Client: The target is a DUF952 domain-containing protein from a Bacillota bacterium: MIYHITMPEIYEPMKEAGEYKIPTMEWEGFIHCLKRNQLLKVANGNYRDAKKIILLCIDETKVTSKVVEEDLYGMGETFVHVYGPINKEAVIRAVEWKPGKEGFTLPAGV

The starting nanobody, numbered sequentially along its chain, is: QVQLVESGGGLVQAGGSLRLSCAASGSVSSKATRGWYRQAPGKQRELVAAINGKGSLLYADSVKGRFTLSRDNAKNTVYLQMNSLKPEDTAVYYCNVALGTGYWGQGTQVTVSS

The predicted pose of the binder on its target:
Amino acid sequence: MIYHITMPEIYEPMKEAGEYKIPTMEWEGFIHCLKRNQLLKVANGNYRDAKKIILLCIDETKVTSKVVEEDLYGMGETFVHVYGPINKEAVIRAVEWKPGKEGFTLPAGV
Amino acid sequence: QVQLVESGGGLVQAGGSLRLSCAASGSVSSKATRGWYRQAPGKQRELVAAINGKGSLLYADSVKGRFTLSRDNAKNTVYLQMNSLKPEDTAVYYCNVALGTGYWGQGTQVTVSS
Repeated sequence: MIYHITMPEIYEPMKEAGEYKIPTMEWEGFIHCLKRNQLLKVANGNYRDAKKIILLCIDETKVTSKVVEEDLYGMGETFVHVYGPINKEAVIRAVEWKPGKEGFTLPAGV
Repeated sequence: QVQLVESGGGLVQAGGSLRLSCAASGSVSSKATRGWYRQAPGKQRELVAAINGKGSLLYADSVKGRFTLSRDNAKNTVYLQMNSLKPEDTAVYYCNVALGTGYWGQGTQVTVSS
């Protein structure tokens, strides 16, 4: 299972589309995905002021685009990069994720 | 340990210029996207400028034509040249690797007085 964090205004139009495309994917060339143990750090570090974010839970075995785990940043930590769009059948779950008083905590079943 | 060090912020008159620097420790790949974000009080952090591994540039509409992002791979450093500054540019500026999902610096304050 790999994960992608996005905003409601990006996700909502994509619910009706046949595939999930990130607005910056064409420019950057990949979709940035996370391992489970990276979720809280990224959510609390990058989205601390958001009222709500969307967590996509993705079965990497069903993703048709190339999936690569790599450390592009030279910081001793790998991230999962999907080199192309994510087909809808690979998205197992889309979770509305809201921070509590002390920040984000993992959603139920994640 | 990963470190990103911003410098070059400060107080400047409207119409003036500043140059921000972000030095990264370690061996950040030349394929990595590097960028600058800013956050004004009470607002969400927003993308200002980014450069991808191919050297392509992306700017927020509000800064296009005034700000220039550049990269010195030998020094593992990115620069943000900010010209024609406006009071609306007042914010804490953060450098980032991995386009909003990776490691962040501590931020540098930019204040533009009218």

Consultant: Every structure and every effect on binding here is a computational prediction, not a measurement.

Client: Binder A32, in CDR1, rests against target Y73. Does A32M weaken the interaction?

Consultant: Yes, it is predicted to weaken it. No reliable bound arrangement emerges, perhaps because methionine is too long for this spot.

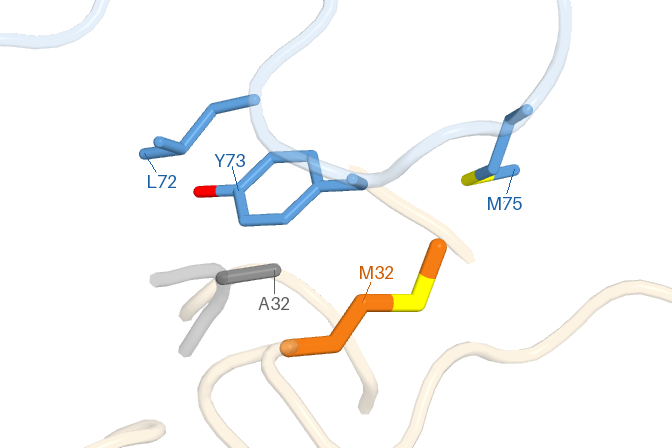
A32M near target L72, Y73 and M75, with the old side chain gray, the new one orange and target residues blue. In every panel, a dashed line is a polar contact in that particular model; a bond that most other predictions lack is treated as absent in the text.

Client: Binder S27, in CDR1, grazes target Y73 and G74. Estimate whether S27N improves, impairs or maintains binding.

Consultant: It likely maintains predicted binding. Asparagine is just as peripheral, so the mutation is not kept.

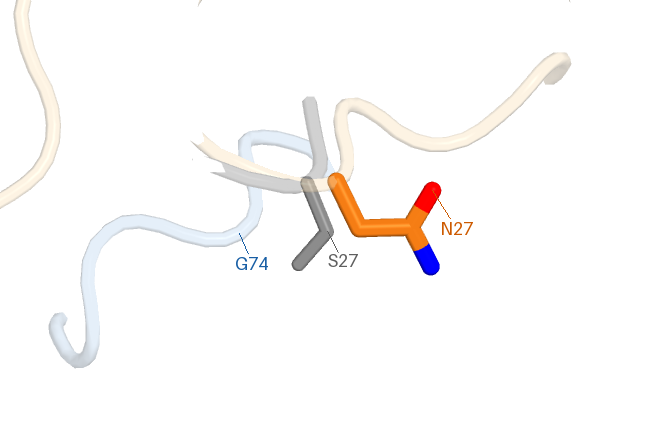
S27N near target G74.

Client: Binder G100, in CDR3, hydrogen-bonds through its backbone to target N46. How would you characterise the impact of G100F on the bound state?

Consultant: The modelled bound state is stabilised. Phenylalanine gives up that bond but lies against target H32, probably filling space glycine left empty. Binder Y103 and W104 gain hydrogen bonds to target K41 and the G45 backbone, respectively. This becomes the best design so far.

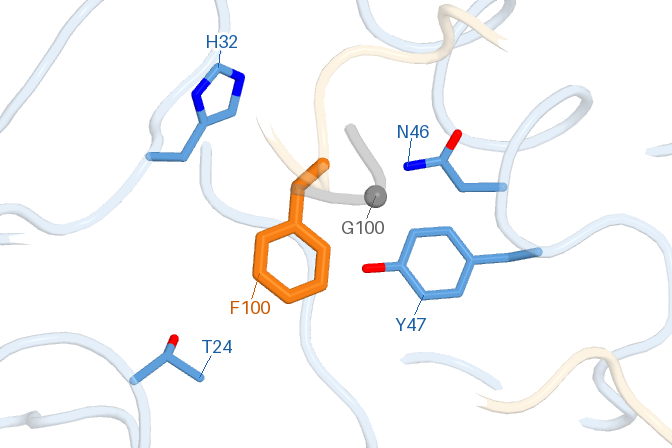
G100F near target T24, H32, N46 and Y47.

Client: Binder S27 skims target Y73 and G74, while G53, in CDR2, has no steady contact. Predict the outcome of adding S27Y and G53R on complex formation.

Consultant: They are predicted to leave it about the same. The tyrosine remains peripheral, while arginine reaches target L72 and Y73, hydrogen-bonding to Y73 and the E28 backbone. These contacts bring no net gain, and the pair is not kept.

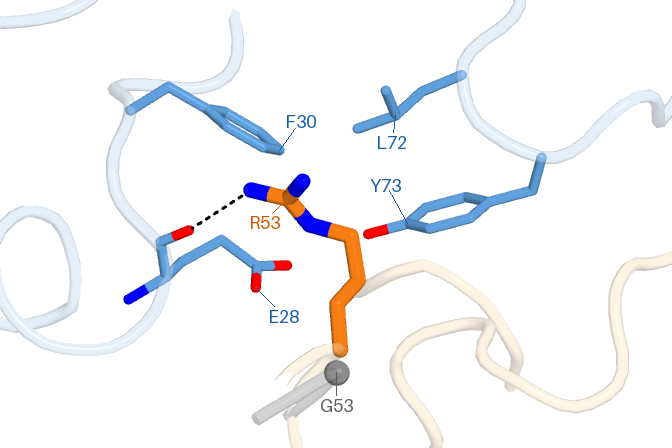
G53R near target E28, F30, L72 and Y73.

Client: Binder L58, in CDR2, touches target W27, and T101, in CDR3, touches target F79. Hypothetically, would L58Y with T101G make binding worse or better?

Consultant: Worse, by prediction. Tyrosine still meets target W27, but glycine loses target F79, as does binder Y103. Removing the threonine side chain may loosen CDR3, though this candidate cannot separate the two mutations.

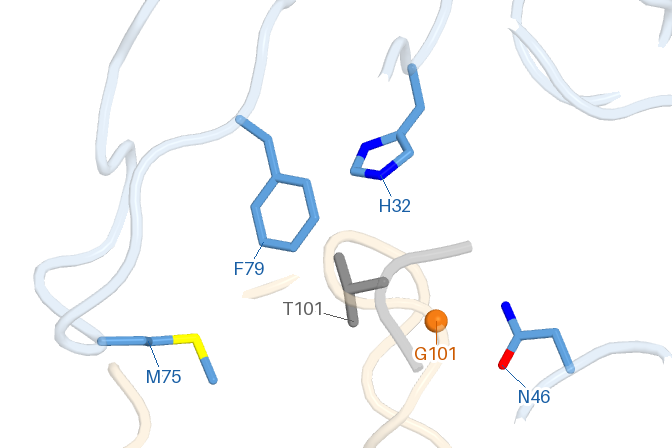
T101G near target H32, N46, M75 and F79.

Client: Binder S27 only brushes target Y73 and G74. How is the thermodynamic favourability of binding affected by S27Y alone?

Consultant: It is predicted to go down. Tyrosine settles against target G74, while binder Y103 loses target K41 and F79. The bulky ring may shift how the nanobody sits.

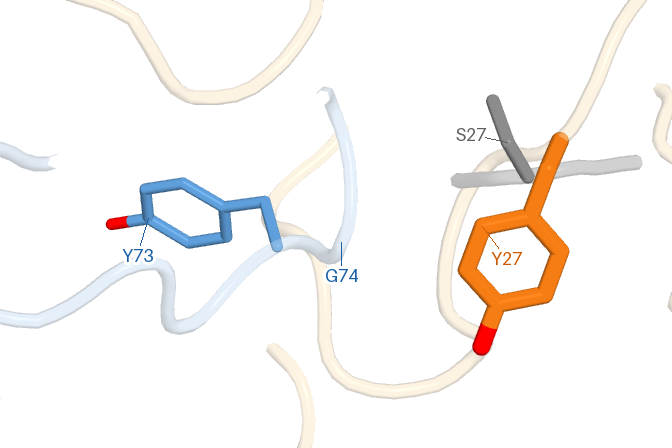
S27Y near target Y73 and G74.

Client: In CDR3, binder V97 contacts target M75, and F100 contacts target H32. Does V97A with F100Y weaken the interaction?

Consultant: Yes, the computed interaction weakens. Tyrosine keeps target H32 and adds a backbone hydrogen bond to it, but alanine scarcely reaches target M75. Lost hydrophobic contact or a poorly accommodated hydroxyl could be responsible.

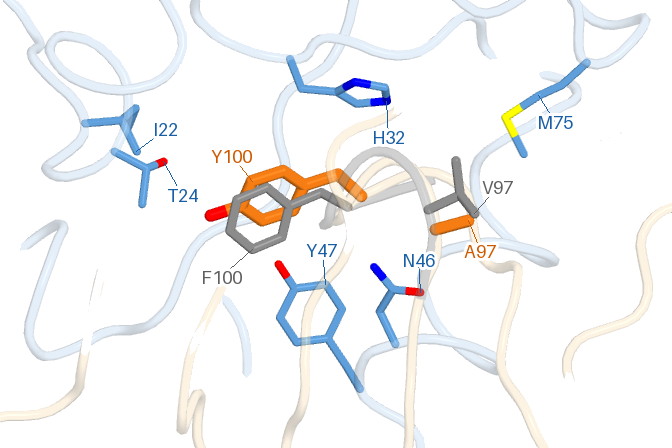
F100Y and V97A near target I22, T24, H32, N46, Y47 and M75.

Client: Binder A50, in CDR2, sits against target W27. Would you estimate that A50P improves, impairs or maintains binding?

Consultant: It likely impairs predicted binding severely, leaving no trustworthy complex. Proline restricts the backbone and lacks an amide hydrogen, so it may distort the strand facing target W27.

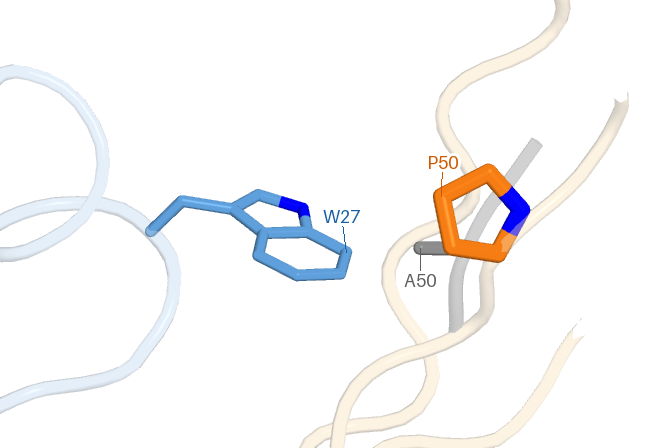
A50P near target W27.

Client: Binder T33, in CDR1, meets target W27, and F100 meets target H32. What do T33A and F100G together do to the bound state?

Consultant: The modelled bound state is destabilised. Alanine touches target W27 and E28, and glycine recovers its backbone bond to target N46. Binder S29 slips from target Y73 to L72, and binder T101 loses target F79. Undoing the helpful phenylalanine plausibly contributes, though T33A may too.

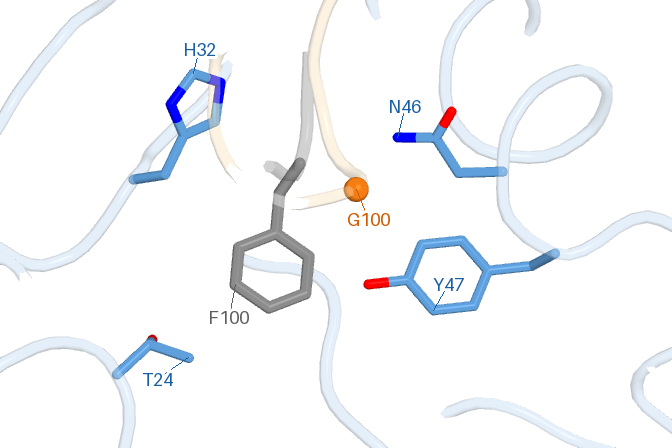
F100G near target T24, H32, N46 and Y47.

Client: Binder L57, in CDR2, hardly reaches target W27. Predict the outcome of L57H on complex formation.

Consultant: It is predicted to leave complex formation essentially unaffected. Histidine stays equally marginal, so the best design so far remains G100F alone.

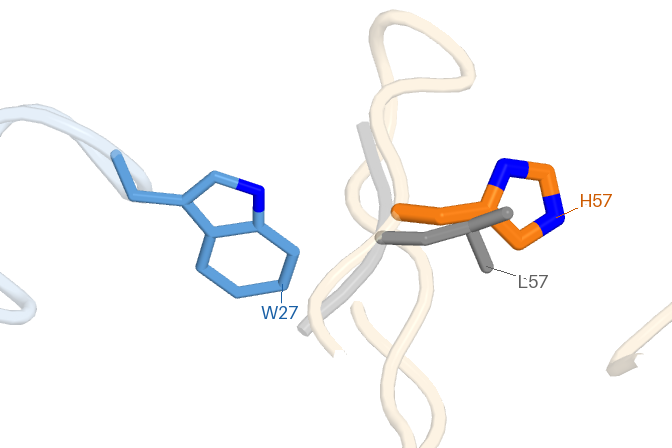
L57H near target W27.

Client: Binder T33 lies against target W27, and T101 against target F79. Would T33W with T101I make binding worse or better?

Consultant: Much worse, in the prediction, with no dependable binding arrangement. Tryptophan may crowd the interface, and isoleucine removes a hydroxyl while adding bulk, but neither can be singled out.

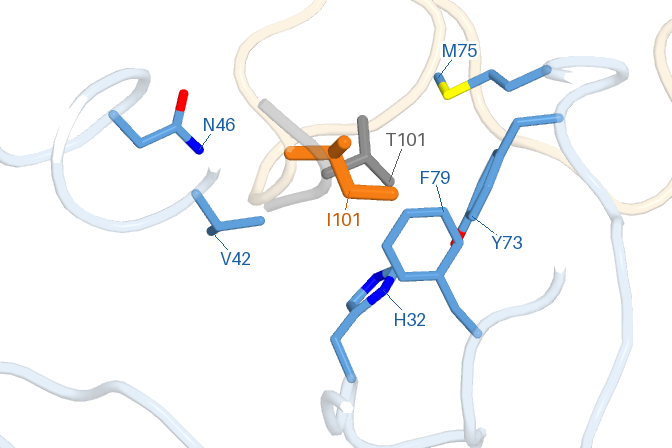
T101I near target H32, V42, N46, Y73, M75 and F79.

Client: Binder G53 makes no lasting target contact. How does G53R alone affect the favourability of binding?

Consultant: It is predicted to go up. Arginine's long side chain lies along target L72 and Y73, probably extending the interface, and binder T33 gains a hydrogen bond to target Y73. Binder Y103 loses its bond to target K41, so that bond seems dispensable. S27Y probably masked this benefit earlier. The best design so far now carries G100F and G53R.

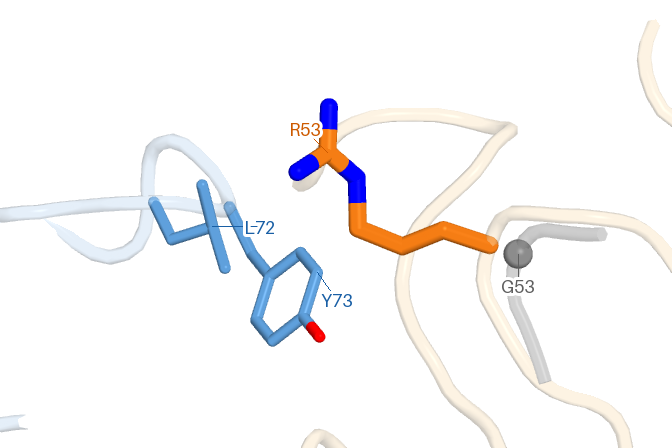
G53R near target L72 and Y73.

Client: Binder S29, in CDR1, touches target Y73, and their backbones share a hydrogen bond. Does S29P weaken the interaction?

Consultant: Yes, it is expected to. Proline contacts target Y73 and G74, but the backbone bond disappears, plausibly because proline cannot donate one. A new salt bridge between binder R53 and target E28 does not make up the difference.

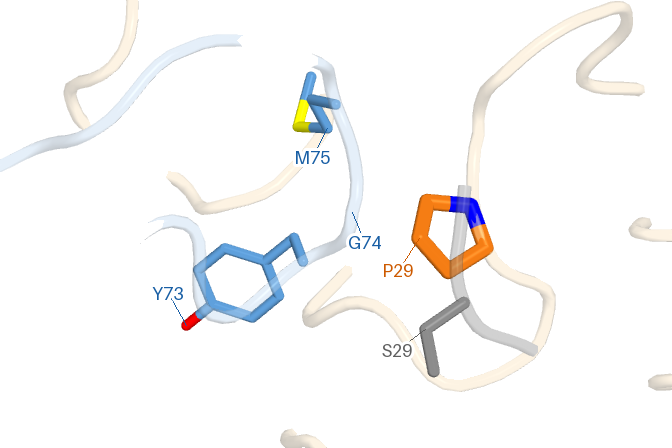
S29P near target Y73, G74 and M75.

Client: In CDR3, binder A98 touches target Y73, while F100 rests on target H32 and bonds to it through the backbone. What is your estimate for A98G with F100M?

Consultant: They likely improve predicted binding by a large margin. Methionine keeps both interactions with target H32 and also reaches target I5, N46 and Y47. Glycine largely withdraws from target Y73, which binder V97 now contacts. Flexible methionine may fit this pocket better than a rigid ring, and glycine may let the loop adjust, but the credit belongs to the pair. Both join G53R in the best design so far.

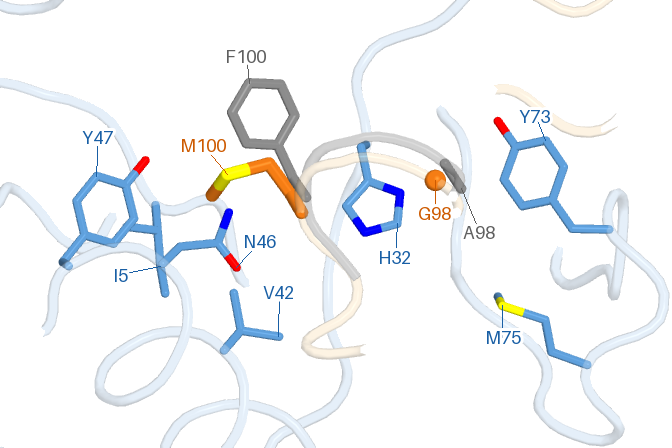
F100M and A98G near target I5, H32, V42, N46, Y47, Y73 and M75.

Client: Binder S56, in CDR2, hydrogen-bonds to target W27, and T101 sits against target M75 and F79. How would you characterise S56K with T101G?

Consultant: The modelled bound state is strongly destabilised. Lysine touches target W27 without the hydrogen bond, and glycine only skims its surroundings. Either the lost bond or the lost packing could account for it.

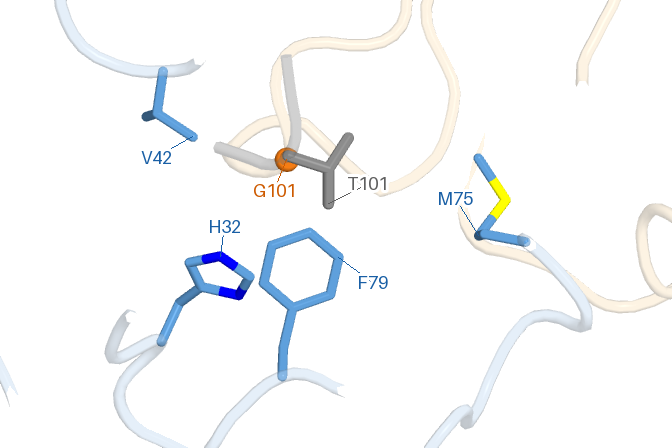
T101G near target H32, V42, M75 and F79.

Client: From those same contacts, binder S56 with target W27 and binder T101 with target M75 and F79, predict the outcome of S56K with T101P.

Consultant: Complex formation is predicted to be strongly disfavoured. Lysine again lacks the bond, while proline contacts target V42 and F79 but loses M75. These last two candidates share S56K, so the blame cannot be pinned on binder position 101.

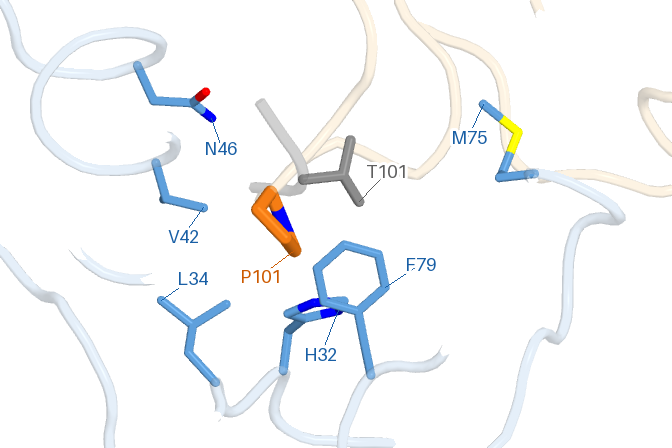
T101P near target H32, L34, V42, N46, M75 and F79.

Client: Binder L58 leans on target W27. Hypothetically, would L58F make binding worse or better?

Consultant: Neither, as predicted. Phenylalanine keeps that contact, although binder S56 loses its hydrogen bond to target W27. That bond alone therefore seems an unlikely explanation for the large drops just seen. L58F is not kept.

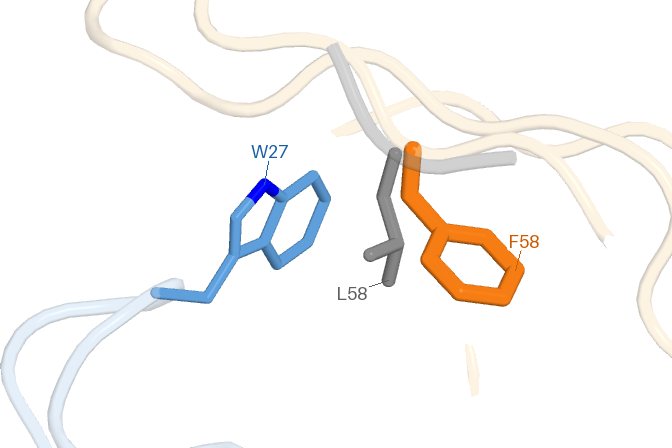
L58F near target W27.

Client: Which design is best overall?

Consultant: The one carrying G53R, A98G and G100M relative to the start. It is predicted to bind far better, with a confidently modelled interface: QVQLVESGGGLVQAGGSLRLSCAASGSVSSKATRGWYRQAPGKQRELVAAINRKGSLLYADSVKGRFTLSRDNAKNTVYLQMNSLKPEDTAVYYCNVGLMTGYWGQGTQVTVSS

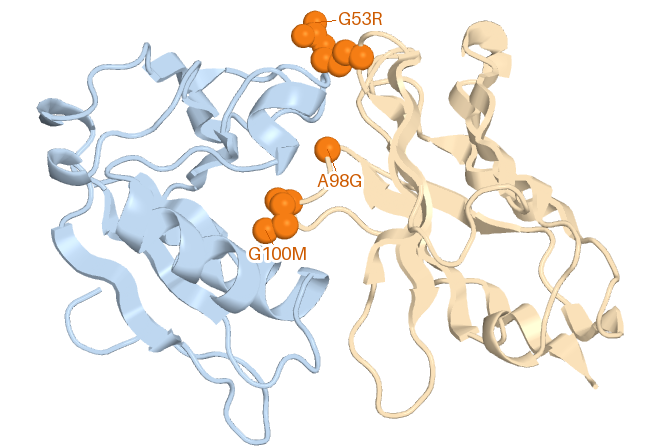
The whole final complex, with the target pale blue, the binder pale orange and side chains that differ from the start as orange spheres.

Client: What does this target want from a binder?

Consultant: The predictions favour a hydrophobic side chain at binder position 100, filling the pocket formed by target I5, H32, N46 and Y47. Methionine, paired with glycine at binder position 98, does best. Binder V97, T101 and Y103 cover target M75, with T101 also meeting target F79. Every candidate replacing V97 or T101 fares worse, though always alongside another mutation.

Around target L72 and Y73, the predictions favour a long arginine at binder position 53, a small residue at 32 and a backbone free to hydrogen-bond at 29. Target W27 is cradled by binder T33, A50, N52, S56 and L58, where position 58 accepts leucine or phenylalanine. Binder position 57 seems to matter little.

The predictions argue against proline at binder positions 29 and 50, methionine at 32 and tyrosine at 27. T33W and S56K also warrant caution, although neither is seen alone.